Scientist: The target is an iron-sulfur cluster assembly protein from Caulobacteraceae: MVDRTAVLAALEAVIDPKSGKPLFEAGLVQGLVVAGDRAGFVIEVPAGETGLYAPVRDAAEAGLAGITGMGRVPGVLAGGGGSGRPT

The starting minibinder has 91 residues: SRERDEEMLKFVFEELFEGNIEEALYDFLYYFVGDREVAEELARRLAELGLSADEAFEILAKLFVAYRRGGMSPEERRRRVERIIERRRRQ

Co-folded model of the target and the binder:
């Protein structure tokens, strides 16, 4: 069974290129689940920035895949679609 | 709440990767649209597409982000799922 603490520690090494903060501190990880030998996560990215964050998703998957006993790690980039812009 | 939303996603992820795809879809959609009969119908229609667990997780994860962002009525949430179903049926 994979330890959730190890998952969180591995994610601290993954840095949001825009803020320079660990990905979870930057608030971009909108879902993180750990179940048995699997973990899944969702990174919310602004529209048009998939290219910037695809390597970040890959780094997070690689970091989690390196945890002893870890199997599948589906990571999803979810684009922003709604308007949150003030006017 | 954030904690409640994350606990729901974890439960659904566990169901999904244990092989209970239609049940996972139902449990998520009940949370997402707030109507048991609608969730049951949409889950059945999605399951009929023959989704793998990975494909289902991708769909649910994107809907989860939309849910967390807010700004959609239950009717808009229902339509969003219906558009996904229709798009995949055309392929």
């Amino acid at each position: 069974m994979v330890d959730r603490t190890a998952v969180l520690a591995a994610l601290e090494a993954v840095i949001d290129p825009k803020s320079g903060k660990p990905l979870f501190e930057a608030g971009l990880v909108q879902g993180l689940v750990v179940a048995g030998d699997r973990a899944g996560f969702v990174i919310e990215v602004p529209a048009g920035e998939t290219g910037l964050y695809a390597p970040v998703r890959d780094a997070a998957e690689a970091g989690l895949a390196g945890i002893t006993g870890m199997g599948r790690v589906p990571g999803v980039l979810a684009g922003g679609g709604g308007s949150g812009r003030p006017t | 709440s954030r904690e409640r939303d994350e606990e729901m996603l974890k439960f659904v992820f566990e169901e999904l990767f244990e092989g209970n795809i239609e049940e996972a879809l139902y449990d998520f959609l009940y949370y997402f649209v707030g109507d048991r009969e609608v969730a049951e119908e949409l889950a059945r229609r999605l399951a009929e597409l023959g989704l793998s667990a990975d494909e289902a997780f991708e769909i649910l994860a994107k809907l989860f982000v939309a849910y967390r962002r807010g700004g959609m009525s239950p009717e808009e949430r229902r339509r969003r799922v219906e558009r996904i179903i229709e798009r995949r049926r055309r392929q």

Where do they meet?

Colleague: Binder helices 1 and 4 lie across the target's strands, which present Val33, Ala35, Gly40, Val42 and Val76, with charged Arg38, Glu44 and Arg72 nearby. All structures here are predicted, and every outcome is computed from them rather than measured.

Scientist: Take the binder's phenylalanine 13 to glutamine. In helix 1, the ring lies against target Val33, Ala35, Arg38, Ala39 and Gly40.

Colleague: That design ranks far worse than the start, with no reliable placement on the target. A polar amide probably covers this largely nonpolar patch poorly.

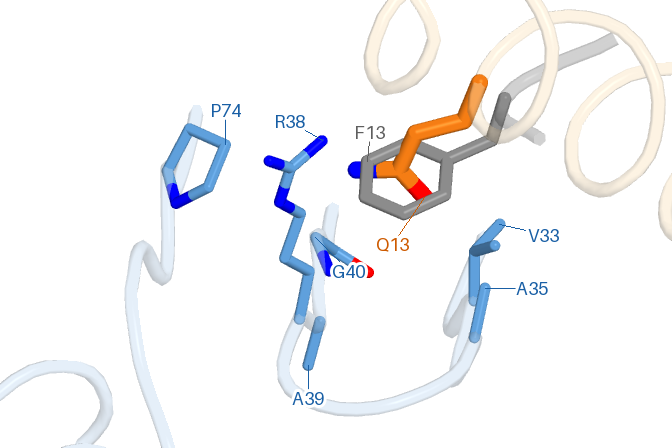
Phenylalanine 13 to glutamine near target Val33, Ala35 and Arg38, with the old side chain gray, the new orange and target residues blue. The close-ups each come from a single predicted structure, whose polar contacts are dashed; the text counts only contacts that most of the models share.

Scientist: What about phenylalanine 64 to asparagine, in helix 4? That ring only grazes target Gln30 and Gly31.

Colleague: It ranks about the same. Asn64 has no lasting contact, and binder Ala61 loses target Val42. The ring seems dispensable.

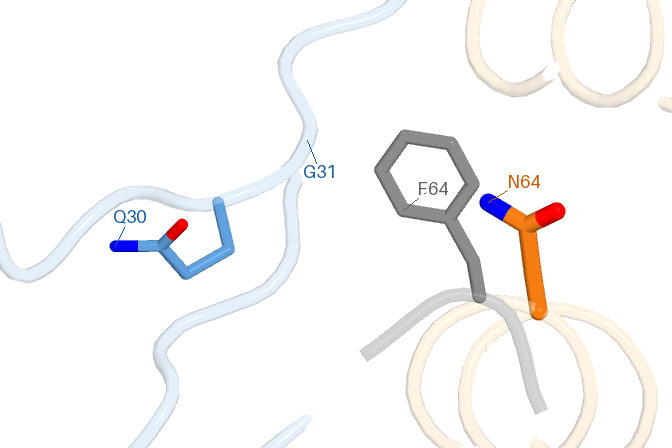
Phenylalanine 64 to asparagine beside target Gln30 and Gly31.

Scientist: And phenylalanine 13 to asparagine, back on the target's Val33 patch?

Colleague: It ranks lower, and its position is uncertain. Again, nonpolar coverage is probably missing.

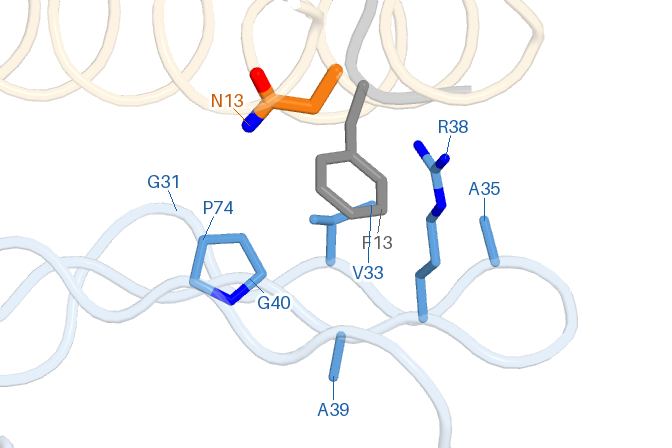
Phenylalanine 13 to asparagine near target Val33, Arg38 and Gly40.

Scientist: How does lysine 10 to glutamine fare? This helix 1 lysine rests on target Val33.

Colleague: It ranks better and becomes the running best. Gln10 keeps that contact and hydrogen-bonds to the backbone of target Val34, while binder Phe57 gains target Val33. The amide plausibly fastens the helix to the strand.

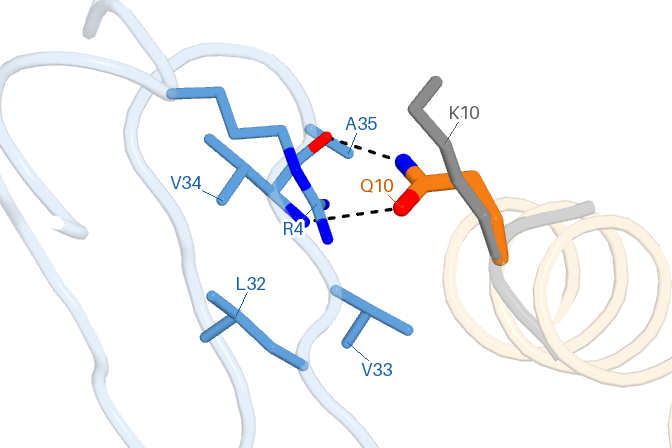
Lysine 10 to glutamine beside target Val33 and Val34.

Scientist: With Gln10 in place, what of glycine 71 to valine, a loop position without steady target contact?

Colleague: The ranking barely moves. Valine finds nothing on the target either.

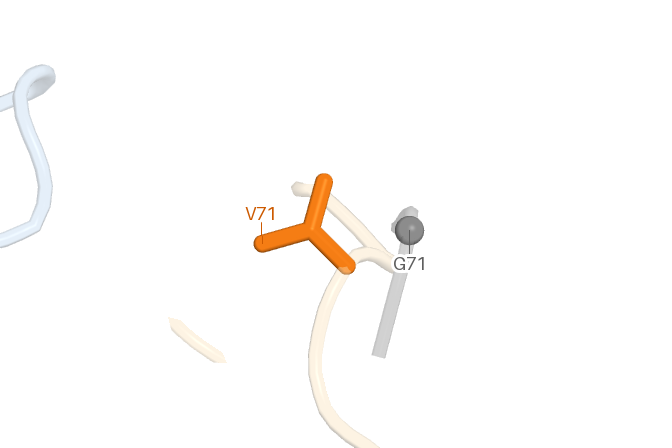
Glycine 71 to valine, with no target residue close enough to show.

Scientist: Suppose glutamate 58 to lysine comes with phenylalanine 64 to methionine. In helix 4, Glu58 touches target Val76, while Phe64 skims target Gln30 and Gly31.

Colleague: The pair comes out behind in the prediction. Lys58 still meets Val76, and Met64 brushes Gln30. Binder Arg68 gains a hydrogen bond to Gln30, but binder Ala61 and Val65 both lose target Val42. That loss may matter, though this design cannot separate the substitutions.

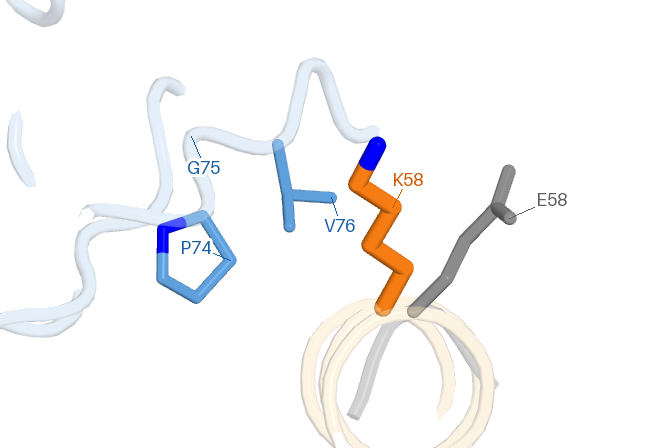
Glutamate 58 to lysine near target Pro74 and Val76.

Scientist: Alanine 66 to glutamate? That helix 4 alanine has no regular target partner.

Colleague: It ranks level with the running best, and the glutamate stays unengaged too.

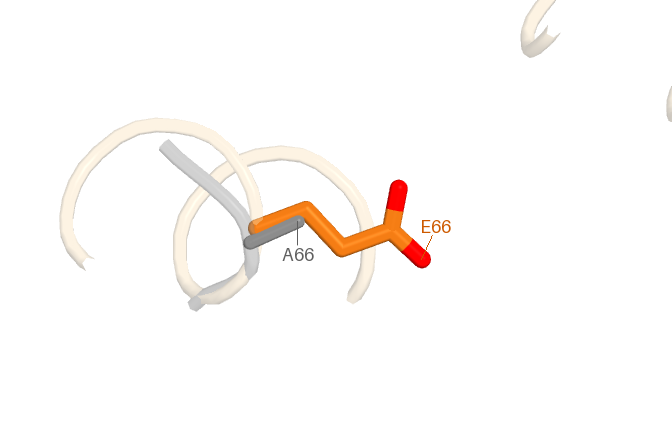
Alanine 66 to glutamate, with no target residue nearby.

Scientist: What about arginine 69 to histidine? From helix 4, the arginine forms a salt bridge with target Glu44 and touches target Gly80.

Colleague: There is little change in rank. His69 packs against target Glu44, Gly80 and Gly81, hydrogen-bonding to Glu44 and the Gly81 backbone. These contacts may offset the lost charge pair.

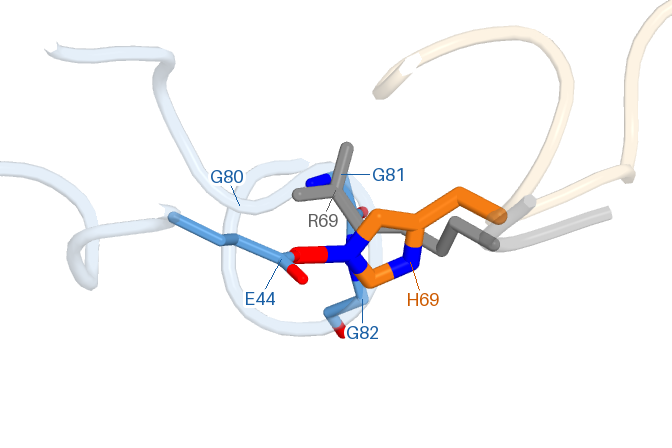
Arginine 69 to histidine beside target Glu44, Gly80 and Gly81.

Scientist: And aspartate 54 to glutamine? This helix 4 aspartate makes a salt bridge with target Arg72.

Colleague: That design ranks worse. Gln54 leans on target Pro74, but the bridge is gone, suggesting that negative charge matters here.

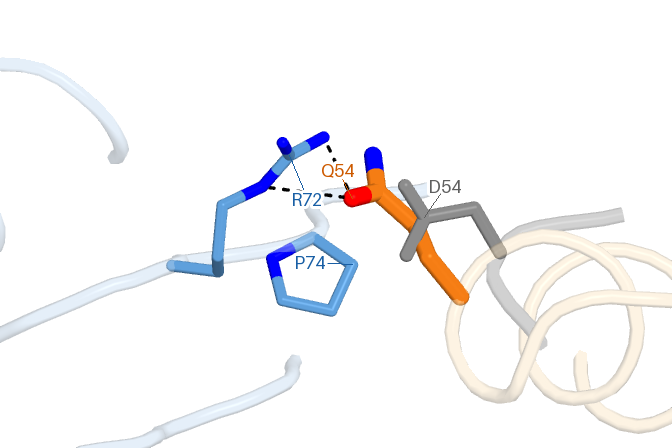
Aspartate 54 to glutamine near target Arg72 and Pro74.

Scientist: What happens with phenylalanine 64 to serine, where the ring brushes target Gln30 and Gly31?

Colleague: It comes out about even. Ser64 holds no contact, binder Arg68 hydrogen-bonds to Gln30, and binder Val65 loses target Val42. Bulk again appears optional here.

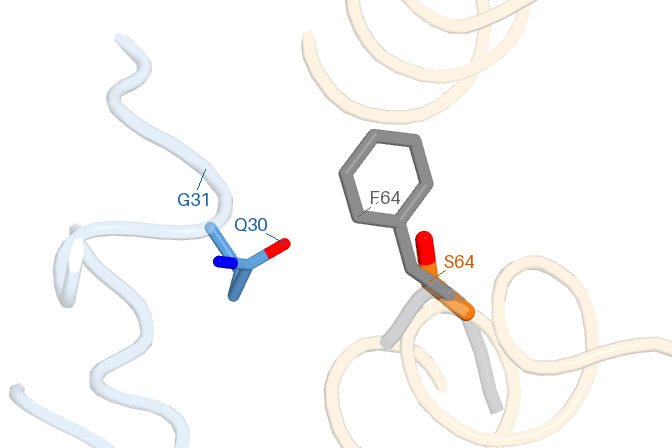
Phenylalanine 64 to serine beside target Gln30 and Gly31.

Scientist: Consider phenylalanine 17 to methionine with glycine 70 to alanine. Phe17, in helix 1, touches target Arg38 and Arg72, with a backbone hydrogen bond to Arg38. Gly70, in helix 4, has no steady partner.

Colleague: This design ranks far higher and becomes the running best. Met17 keeps only the packing against Arg38, Ala70 stays unengaged, and binder Phe57 gains target Phe41. The contacts hardly explain so large a gain. Flexible methionine may fit better, or alanine may steady the helix, but neither is tested alone.

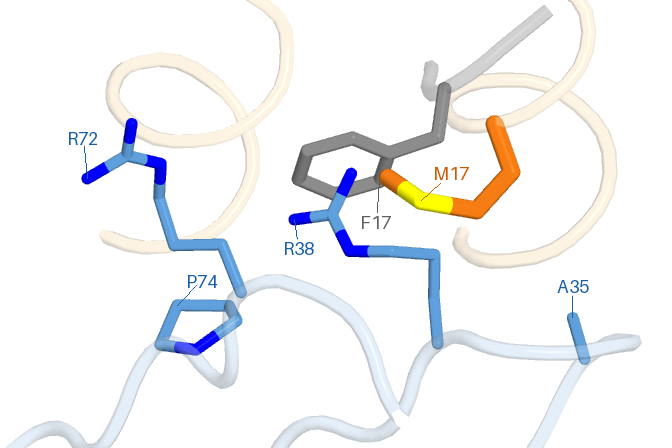
Phenylalanine 17 to methionine near target Arg38 and Arg72.

Scientist: Building on that, what about arginine 69 to lysine? The arginine lies against target Glu44 and pairs with its charge.

Colleague: The rank is essentially unchanged. Lysine preserves the salt bridge, probably filling the same role, and binder Arg68 hydrogen-bonds to the backbone of target Gln30.

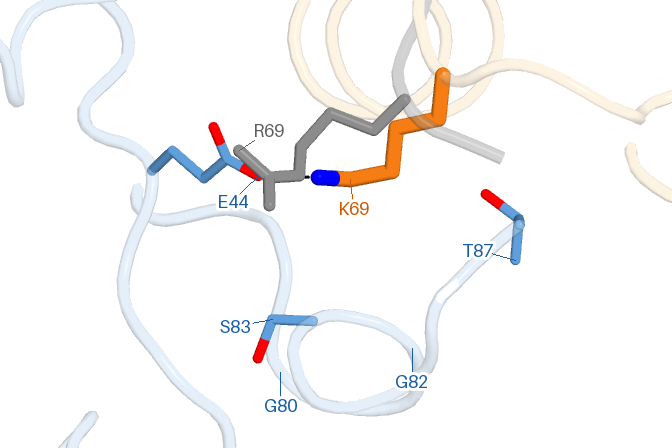
Arginine 69 to lysine near target Glu44 and Gly80.

Scientist: Phenylalanine 13 to aspartate? The ring still covers the target patch that includes Val33, Ala35 and Arg38.

Colleague: It falls far behind in the prediction. Asp13 touches Val33 and forms a salt bridge with Arg38, but loses the remaining packing, and binder Phe57 loses target Phe41. A charge pair apparently cannot replace the ring's broad coverage.

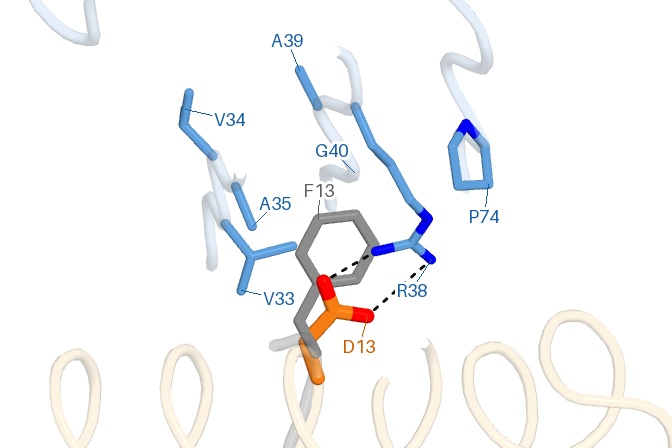
Phenylalanine 13 to aspartate near target Val33, Ala35 and Arg38.

Scientist: How about arginine 80 to methionine, in helix 5, where the arginine lacks consistent target contact?

Colleague: It ranks much the same, probably because methionine makes none either.

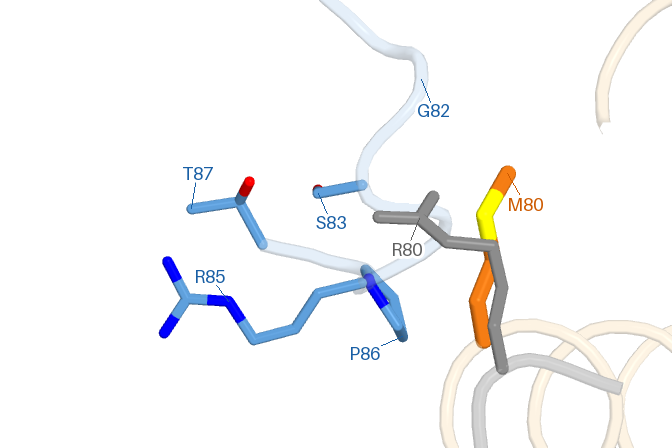
Arginine 80 to methionine with target Ser83, Arg85 and Pro86.

Scientist: And glutamate 6 to valine, at a helix 1 position with no settled target contact?

Colleague: The two designs rank alike. Val6 just reaches target Gln30, and binder Arg68 hydrogen-bonds to that residue, seemingly adding little.

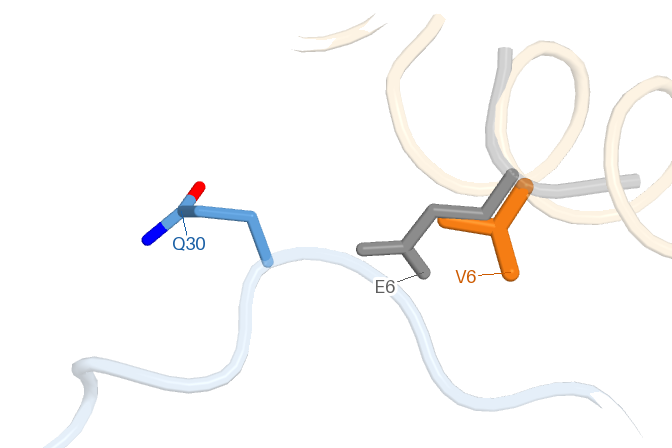
Glutamate 6 to valine beside target Gln30.

Scientist: What does phenylalanine 64 to methionine do alone? The ring now grazes only target Gln30.

Colleague: It comes out ahead in the prediction and joins the running best. Met64 also grazes Gln30, and binder Arg68 hydrogen-bonds to it, while binder Phe13 loses target Gly40 and binder Val65 loses target Val42. That hydrogen bond also appears in designs that gain nothing, so the contacts leave this improvement unexplained.

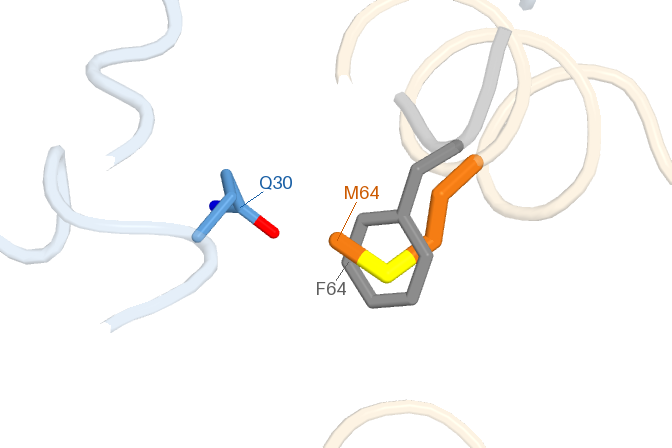
Phenylalanine 64 to methionine beside target Gln30.

Scientist: Take phenylalanine 57 to isoleucine with arginine 69 to tyrosine. Phe57, in helix 4, sits against target Val33, Gly40, Pro74 and Val76, and Arg69 pairs with target Glu44.

Colleague: The design ranks far lower, with no dependable bound arrangement. Losing the central ring is a plausible cause, since position 69 tolerates histidine and lysine, but tyrosine could also be responsible.

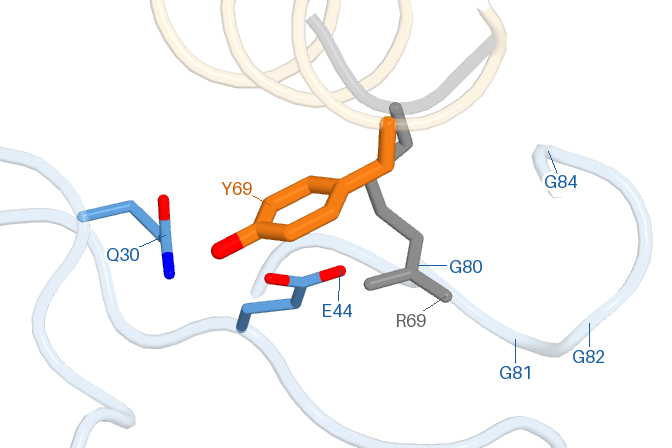
Arginine 69 to tyrosine, laid onto the earlier design's pose, near target Glu44 and Gly80.

Scientist: And asparagine 20 to leucine with glutamate 58 to lysine? Asn20 is a loop residue without steady target contact, and Glu58 touches target Val76.

Colleague: Together they rank worse. Leu20 stays unengaged, and Lys58 meets target Pro74 and Val76, while binder Phe57 and Ala61 lose Val76. Lysine may disturb its neighbors' packing. Both designs containing it rank lower, although it never appears alone.

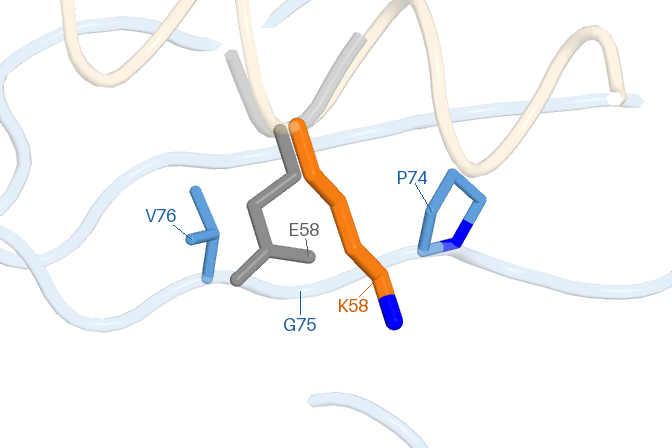
Glutamate 58 to lysine beside target Pro74, Gly75 and Val76.

Scientist: Which design is best overall?

Colleague: The one carrying lysine 10 to glutamine, phenylalanine 17 to methionine, phenylalanine 64 to methionine and glycine 70 to alanine. It ranks far better than the start, and its interface is confidently predicted.

Its sequence is: SRERDEEMLQFVFEELMEGNIEEALYDFLYYFVGDREVAEELARRLAELGLSADEAFEILAKLMVAYRRAGMSPEERRRRVERIIERRRRQ

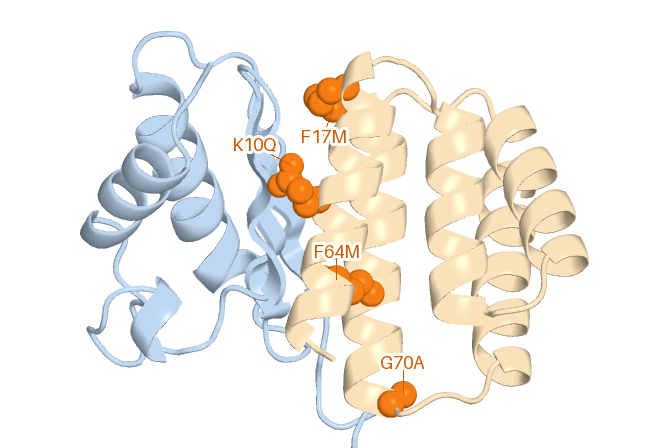
The final complex, with the target pale blue, the binder pale orange and side chains that differ from the start as orange spheres.

Scientist: So what does this target want from a binder?

Colleague: The predictions favor broad nonpolar coverage of its strands by binder Phe13 and probably Phe57, supported by Leu9, Ala61 and Val65. Around that core, they favor Gln10 for the target's Val34 backbone and a negative Asp54 for target Arg38 and Arg72. Opposite target Glu44, position 69 accepts arginine, lysine or histidine. Methionine is the preferred residue of those tried at 64, and Met17 and Ala70 are favored as a pair.

The predictions argue against polar or acidic replacements at 13 and against neutralizing 54. Less certainly, they disfavor lysine at 58, and Ile57 with Tyr69 is a combination to avoid. Single substitutions at positions that do not engage the target make little predicted difference.